Nanobody substitutions against a putative pyridoxamine 5'-phosphate oxidase-related protein

The target was a putative pyridoxamine 5'-phosphate oxidase-related protein from Actinomycetes.

Target sequence: MITAMTVALPETARNLIDNPTYVVLTTINQDGTPQSTPIWVKRDGEDVLFSTVRGRQKTRNMERDARVSICGYDPAQPYSYFTVEGTVDLRDDEGDLISELSFKYANEPWTADGPDVVRVVCRLTPTHVISR

Starting nanobody, numbered sequentially rather than by an antibody scheme: EVQLVESGGRLVRTGGSLRLSCAASGLTSDRRSMSWFRQAPGKEREVVADILLSVGLTWHADFVKGRFTISRDNAKNTVYLQMNSLKPEDTAVYYCARFGYRGGRRQSHWGQGTQVTVSS

This is the structural model for those sequences.
């Protein structure tokens, strides 16, 4: 049994992640520089889930280096924010995570993926959390 | 193999109500979505309502909001479309569809359709 060092999400992070808060994902490029992109997220217990597609730069970054950071804030109270650092596990989607996220953020199902798209579920296990 | 069977379509008068059912078989997961589509003669198929089976979240197209309601009975693996205040323009073949991903690729399954006719 492999024991992972994980931390609980504090109340600020839980509240923001449970609402349709846009979150910035930072991944590590091959040259060590950061790449930041906005994403949709949801919580699964203490883990954070998000969706990507095979072939994107962020996806290639995470396949090479599982270390990621996410940051989100409340636009109505921008001093209320969180940063979650941790490691990501990537698996081909066997459900419909992108639609779950689309309902959460846009109130509609996701229909945009064509036949060549391969959707990936990203599971972020937090190892360090900063919140205010 | 997923099989979807719609039922309940019939002739009703304007202002009437009707409930459609979609029974699903061969399902191994309720992490998928189910939708109702309709296709009127000479028109393209259009989405009417959607439900995420895992959490029960629903969506309805603007042209049916307040009149149609999608719901589910997970014990029976059945999704419903309650149709109230029916109008002649609701006349169509109604299809049940299921969407989700396998190996990261989007899958779709469709029923054979059930005819709804709304008379003036």
């Amino acid at each position: 049994m492999i024991t992972a060092m994980t931390v609980a999400l504090p109340e600020t992070a839980r509240n923001l992640i449970d609402n349709p808060t846009y979150v910035v994902l930072t991944t590590i490029n091959q040259d060590g520089t950061p790449q930041s992109t906005p994403i949709w997220v949801k919580r699964d217990g203490e883990d954070v889930l998000f969706s990507t597609v095979r072939g994107r730069q962020k996806t290639r970054n995470m396949e090479r280096d599982a270390r990621v950071s996410i940051c989100g804030y409340d636009p109505a109270q921008p001093y209320s924010y969180f940063t979650v650092e941790g490691t990501v596990d990537l698996r081909d989607d066997e459900g419909d995570l992108i639609s779950e996220l689309s309902f959460k953020y846009a109130n509609e199902p996701w229909t945009a993926d064509g036949p060549d798209v391969v959707r990936v579920v990203c599971r972020l296990t937090p190892t360090h959390v900063i919140s205010r | 193999e997923v099989q979807l069977v719609e039922s309940g379509g019939r002739l009703v008068r304007t202002g009437g109500s009707l409930r459609l059912s979609c029974a699903a078989s061969g399902l191994t997961s309720d992490r998928r979505s189910m939708s109702w589509f309709r296709q009127a003669p000479g028109k393209e198929r259009e989405v009417v309502a959607d439900i995420l089976l895992s959490v029960g979240l629903t969506w309805h197209a603007d042209f049916v909001k307040g009149r149609f309601t999608i719901s589910r009975d997970n014990a029976k693996n059945t999704v419903y479309l309650q149709m109230n205040s029916l109008k002649p323009e609701d006349t169509a073949v109604y299809y049940c569809a299921r969407f989700g991903y396998r190996g990261g690729r989007r899958q779709s399954h469709w029923g054979q359709g059930t005819q709804v006719t709304v008379s003036s």

All structures and outcomes here were computed, and none was tested experimentally.

The first mutant was Y101K, in CDR3. The tyrosine lay against target D93, G95, D96, I98 and R119, with a hydrogen bond to D113 and a main-chain one to G95. Lysine was predicted to be strongly deleterious. No reliable binding pose emerged, suggesting that a positive charge could not replace the ring, even among acidic neighbours.

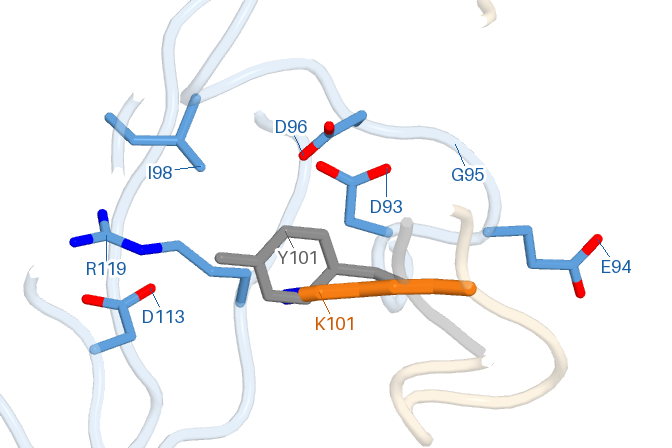
Y101K near target D93, G95, D113 and R119, with the old side chain gray, the new one orange and target residues blue. Here and below, any dashes link polar atoms that lie close in one sampled model; the text counts only contacts that most of the models share.

Y101D put a short acidic side chain in place of the same tyrosine. It was expected to reduce affinity sharply relative to the starting design. The complex could not be modelled with confidence; aspartate probably filled too little space and was repelled by the target's aspartates.

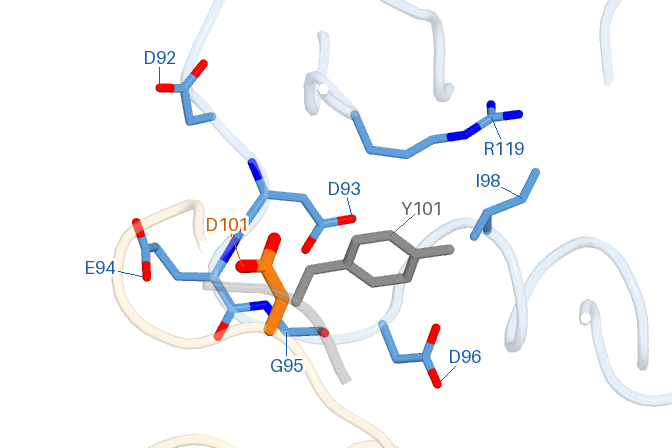
Y101D laid onto the earlier design's pose, near target D93, D96, I98 and R119.

L57K replaced a CDR2 leucine that only grazed target F103. It was expected to enhance affinity greatly and became the best design so far. Lysine rested against F103, while binder S33 lost its hydrogen bond to target D96. The longer side chain may have reached the ring more easily while leaving its charge in water.

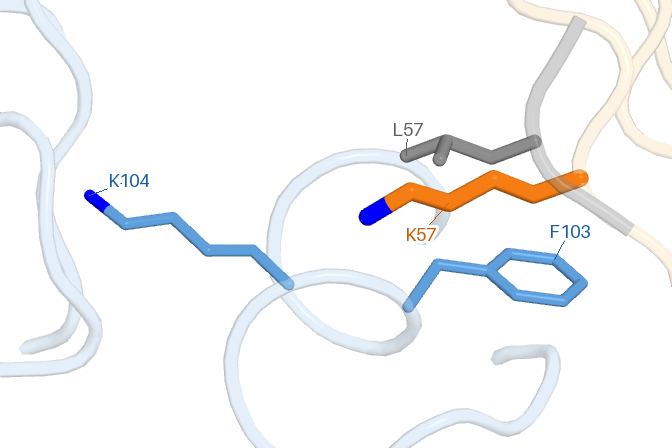
L57K beside target F103 and K104.

G104N added a side chain to a CDR3 glycine whose backbone was hydrogen-bonded to the backbones of target D93 and R119. Compared with the L57K design, it was predicted to be highly deleterious. No dependable pose was found, possibly because such close main-chain pairing left no room for a side chain.

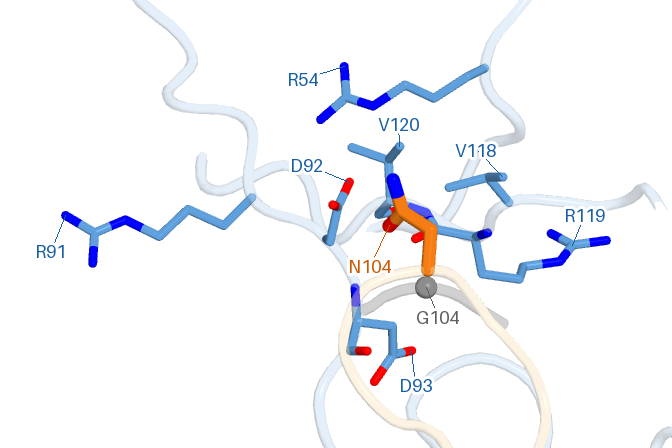
G104N laid onto the earlier design's pose, near target D92, D93, V118 and R119.

G103R altered the neighbouring glycine, which hydrogen-bonded through its backbone to target E94. The substitution was predicted to be neutral and was not kept. Arginine preserved that bond and added a main-chain bond to target D93, so the position apparently had room for a side chain without profiting from it.

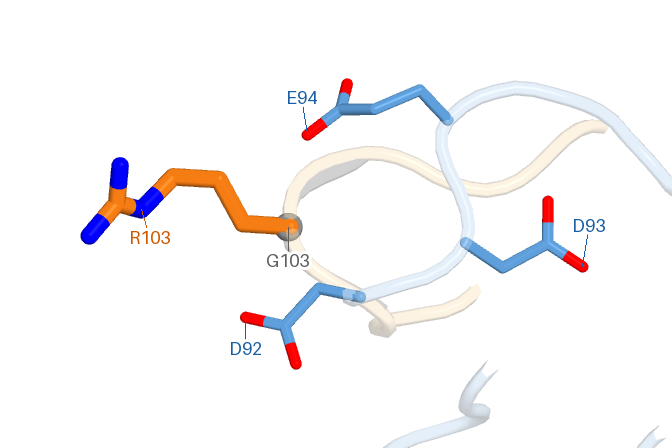
G103R beside target D92, D93 and E94.

W59V/Y101F/R106L combined changes in CDR2 and CDR3. Binder W59 had leaned on target F103, E108 and P109, Y101 had used its hydroxyl to bond with target D113, and R106 had brushed target W110, T111 and D113. The mutant was expected to reduce affinity severely. Its placement was uncertain, and although losing the tryptophan ring or the hydroxyl could explain that, the effects could not be separated.

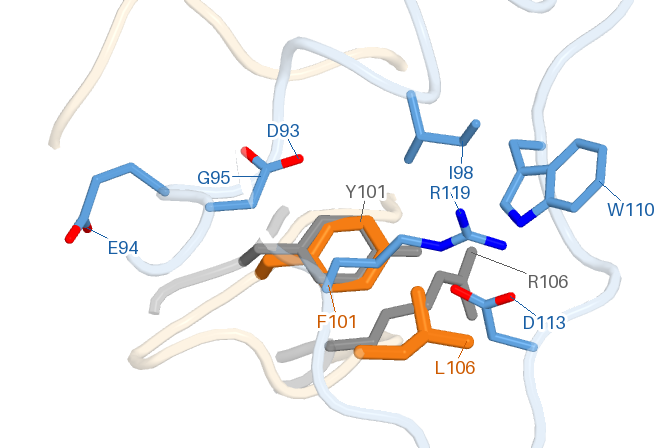
Y101F and R106L near target G95, I98, W110 and D113.

K57W/Y101S/R106S replaced the lysine resting on target F103, the tyrosine lying against target I98 and R119, and the arginine skimming target W110. This combination was predicted to be strongly deleterious and gave no trustworthy pose. Loss of the tyrosine was a plausible cause, given Y101K and Y101D, but the other substitutions may have contributed.

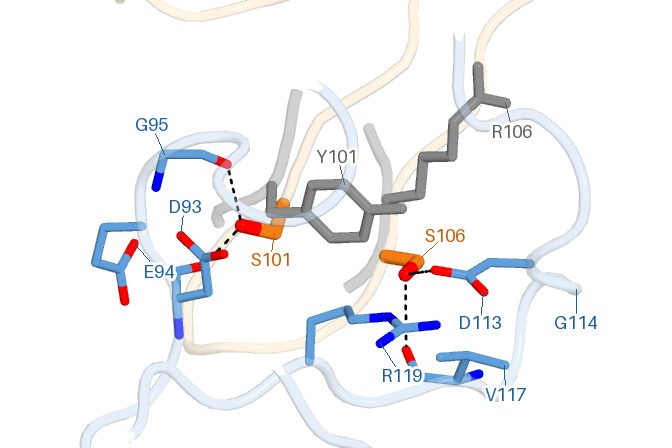
Y101S and R106S near target D93, G95, D113 and R119.

R105G removed a CDR3 side chain that lay against target V118 and hydrogen-bonded to the backbone of target P115. It was expected to reduce affinity greatly. The nanobody could no longer be placed reliably, perhaps because arginine had tethered CDR3 to this target loop, or because another glycine made CDR3 too flexible.

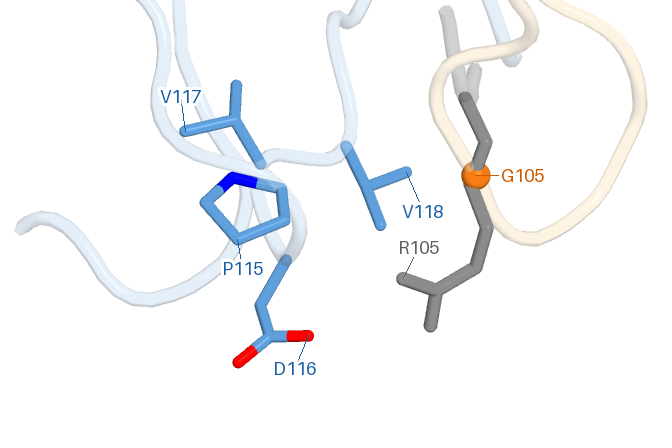
R105G beside target P115, D116, V117 and V118.

In L52R/K57I/G100N, the original CDR2 leucine sat against S99, E100 and F103 of the target helix, the lysine also met F103, and the CDR3 glycine lightly touched target G95 and D96. The mutant was predicted to be deleterious, so the L57K design stayed in place. Binder R52 retained only target F103, I57 had no stable contact, and N100 just reached target G95. Elsewhere, binder D50 gained contact with target F103 and binder W59 with target N107, while Y101 lost target D96. Poorer coverage of the helix may have outweighed the gains.

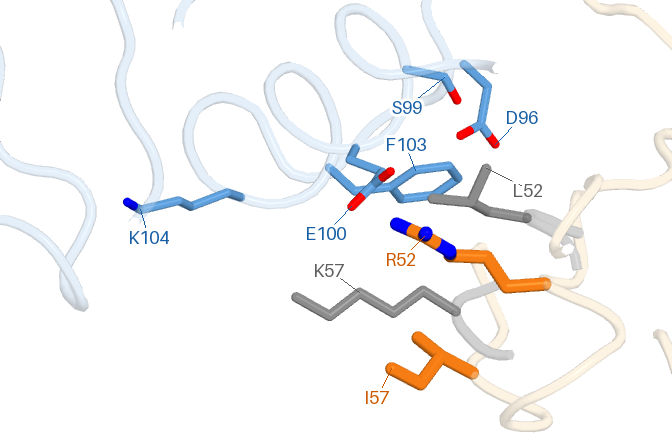
L52R and K57I near target S99, E100, F103 and K104.

R32Y exchanged a CDR1 arginine that had only marginal contact with target E94. It was predicted to be beneficial and joined L57K in the best design so far. Tyrosine itself merely grazed target D96, but binder R31 now lay against target G95, and binder S54 hydrogen-bonded to target E100. The benefit may therefore have come indirectly, through the seating of the loops.

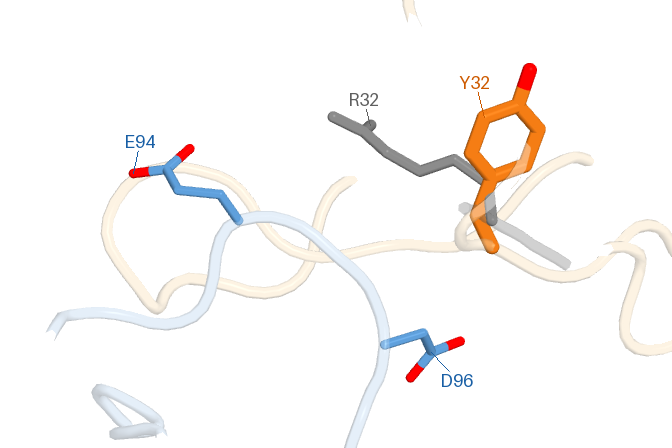
R32Y beside target E94 and D96.

D50S/G100D/G103R changed a CDR2 aspartate resting on target P109, the glycine bordering target G95 and D96, and the glycine bonded to target E94. It was expected to reduce affinity and was set aside. The P109 and E94 contacts survived, and binder D100 brushed target G95. However, the R31 and S54 contacts gained with R32Y disappeared, although binder S33 regained its bond to target D96. Since G103R alone had been neutral earlier, the other substitutions were likelier causes, perhaps through an added negative charge beside the acidic target loop.

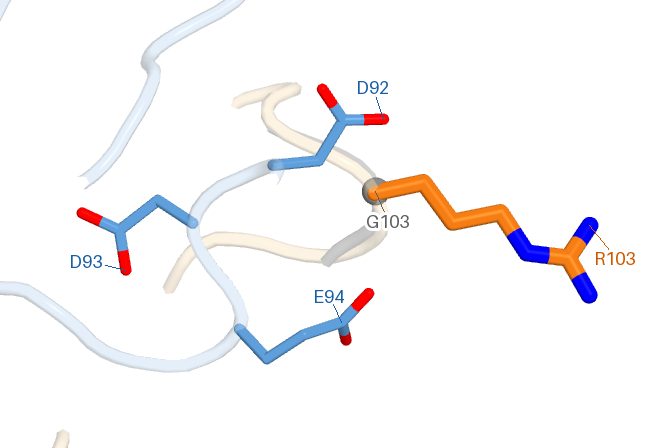
G103R near target D92, D93 and E94.

G104A added only a methyl group to the glycine paired with target D93 and R119. It was predicted to be severely deleterious. As with asparagine, no credible pose resulted, suggesting that the site required either glycine's small size or a backbone conformation that other residues adopt poorly.

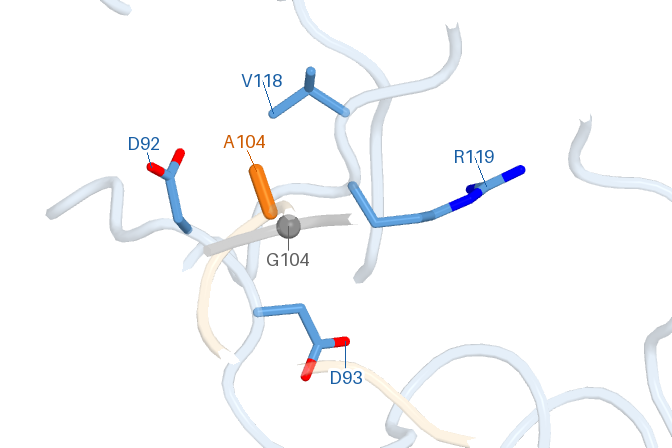
G104A laid onto the earlier design's pose, near target D92, D93, V118 and R119.

S33H/V55S/W59N spanned CDR1 and CDR2. Binder S33 had scarcely reached target D96, V55 had no lasting contact, and W59 had covered target F103, E108 and P109. The mutant was expected to enhance affinity, and all its substitutions were carried forward. H33 hydrogen-bonded to target D96 through both backbone and side chain, bonded to target S99 and rested on P109. Binder N59 lay against target N107 and E108, while S55 still had no steady partner. Binder L52, S54 and Y101 lost contacts with target S99, E100 and D96, respectively. Histidine's reach and polar ring offered a likely explanation for the gain, but S33H was never tried alone.

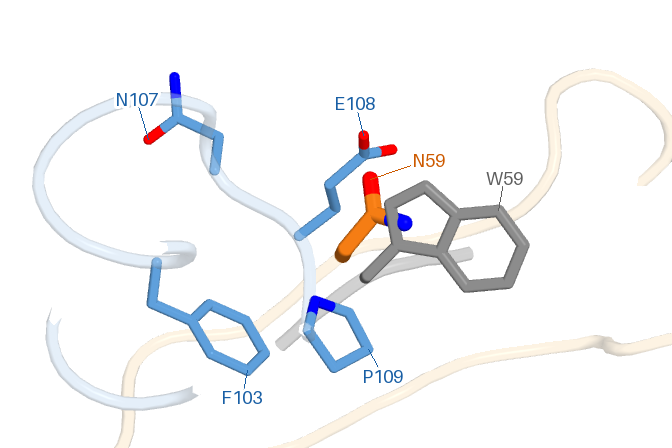
W59N beside target F103, N107, E108 and P109.

G103H placed histidine at the glycine whose backbone bonded to target E94. It was predicted to be neutral relative to the best design so far, and glycine was retained. Histidine kept the backbone bond and added a side-chain bond to E94, which may have done little more than replace a bond to water.

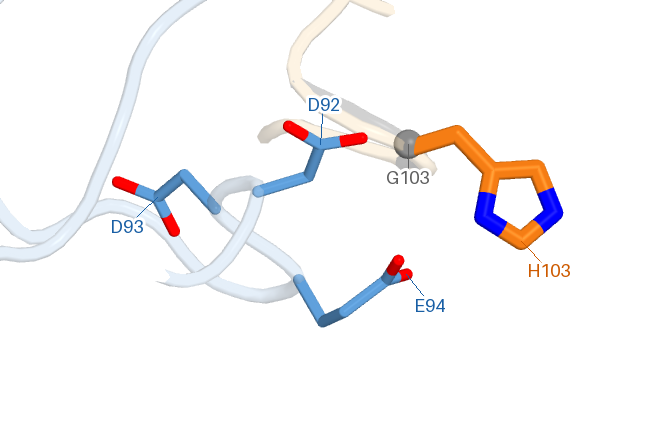
G103H beside target D92, D93 and E94.

G104H introduced a ring where glycine paired with the main chain of target D93 and R119. It was expected to reduce affinity drastically. No binding mode could be assigned with confidence, consistent with the crowding or backbone strain inferred for alanine and asparagine.

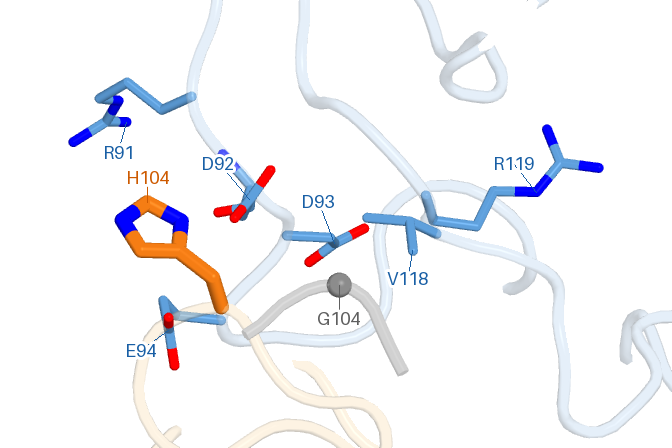
G104H laid onto the earlier design's pose, near target D92, D93, V118 and R119.

Y101N replaced the tyrosine, now in contact with target D93, G95, I98, D113 and R119, with a small neutral amide. It was predicted to be deleterious and was not kept. Asparagine still met D93, kept the main-chain bond to G95 and added a side-chain bond to that residue's backbone, but it no longer reached I98, D113 or R119. Binder H33 also lost its backbone bond to target D96, and R105 its bond to target P115. The tyrosine probably both filled this site and steadied the surrounding contacts.

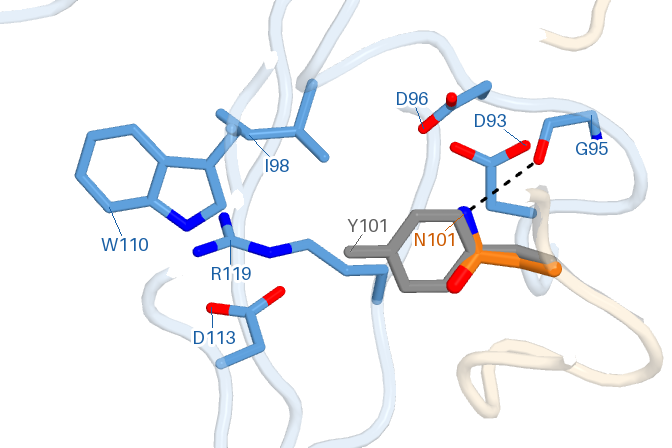
Y101N near target D93, G95, I98, D113 and R119.

The best design overall was R32Y/S33H/V55S/L57K/W59N. It had a confidently modelled interface and was predicted to bind far better than the starting nanobody.

Final sequence: EVQLVESGGRLVRTGGSLRLSCAASGLTSDRYHMSWFRQAPGKEREVVADILLSSGKTNHADFVKGRFTISRDNAKNTVYLQMNSLKPEDTAVYYCARFGYRGGRRQSHWGQGTQVTVSS

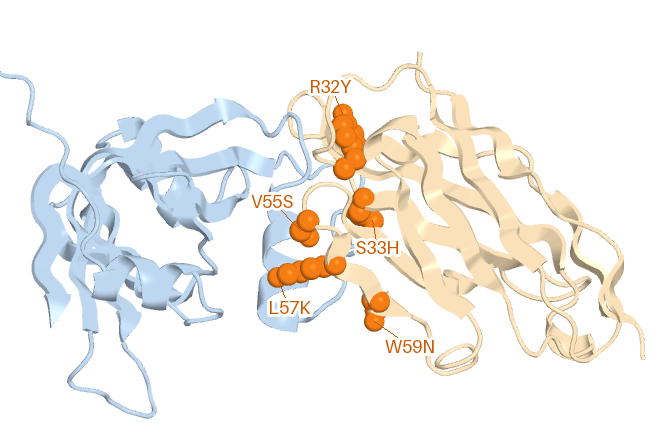
The final complex, with the target pale blue, the nanobody pale orange and side chains that differ from the start as orange spheres.

The predictions favored a binder whose CDR3 fitted closely against the target's acidic loops and the strand residue R119. That meant tyrosine at binder position 101 for packing and a hydrogen bond to target D113, glycine at 104 for main-chain pairing with target D93 and R119, and arginine at 105 to reach target P115 and V118. Along the target helix, they favored lysine over leucine at binder position 57, with L52 retained beside it against target F103. They also favored tyrosine at binder position 32 and, as a set, H33, S55 and N59, with the histidine bonding to target D96 and S99.

The changes to avoid, by these predictions, were adding a side chain at binder position 104, swapping Y101 for a charged or small polar residue, and stripping the side chain from R105. Binder position 103 tolerated arginine or histidine, but their extra hydrogen bonds brought no expected gain in affinity.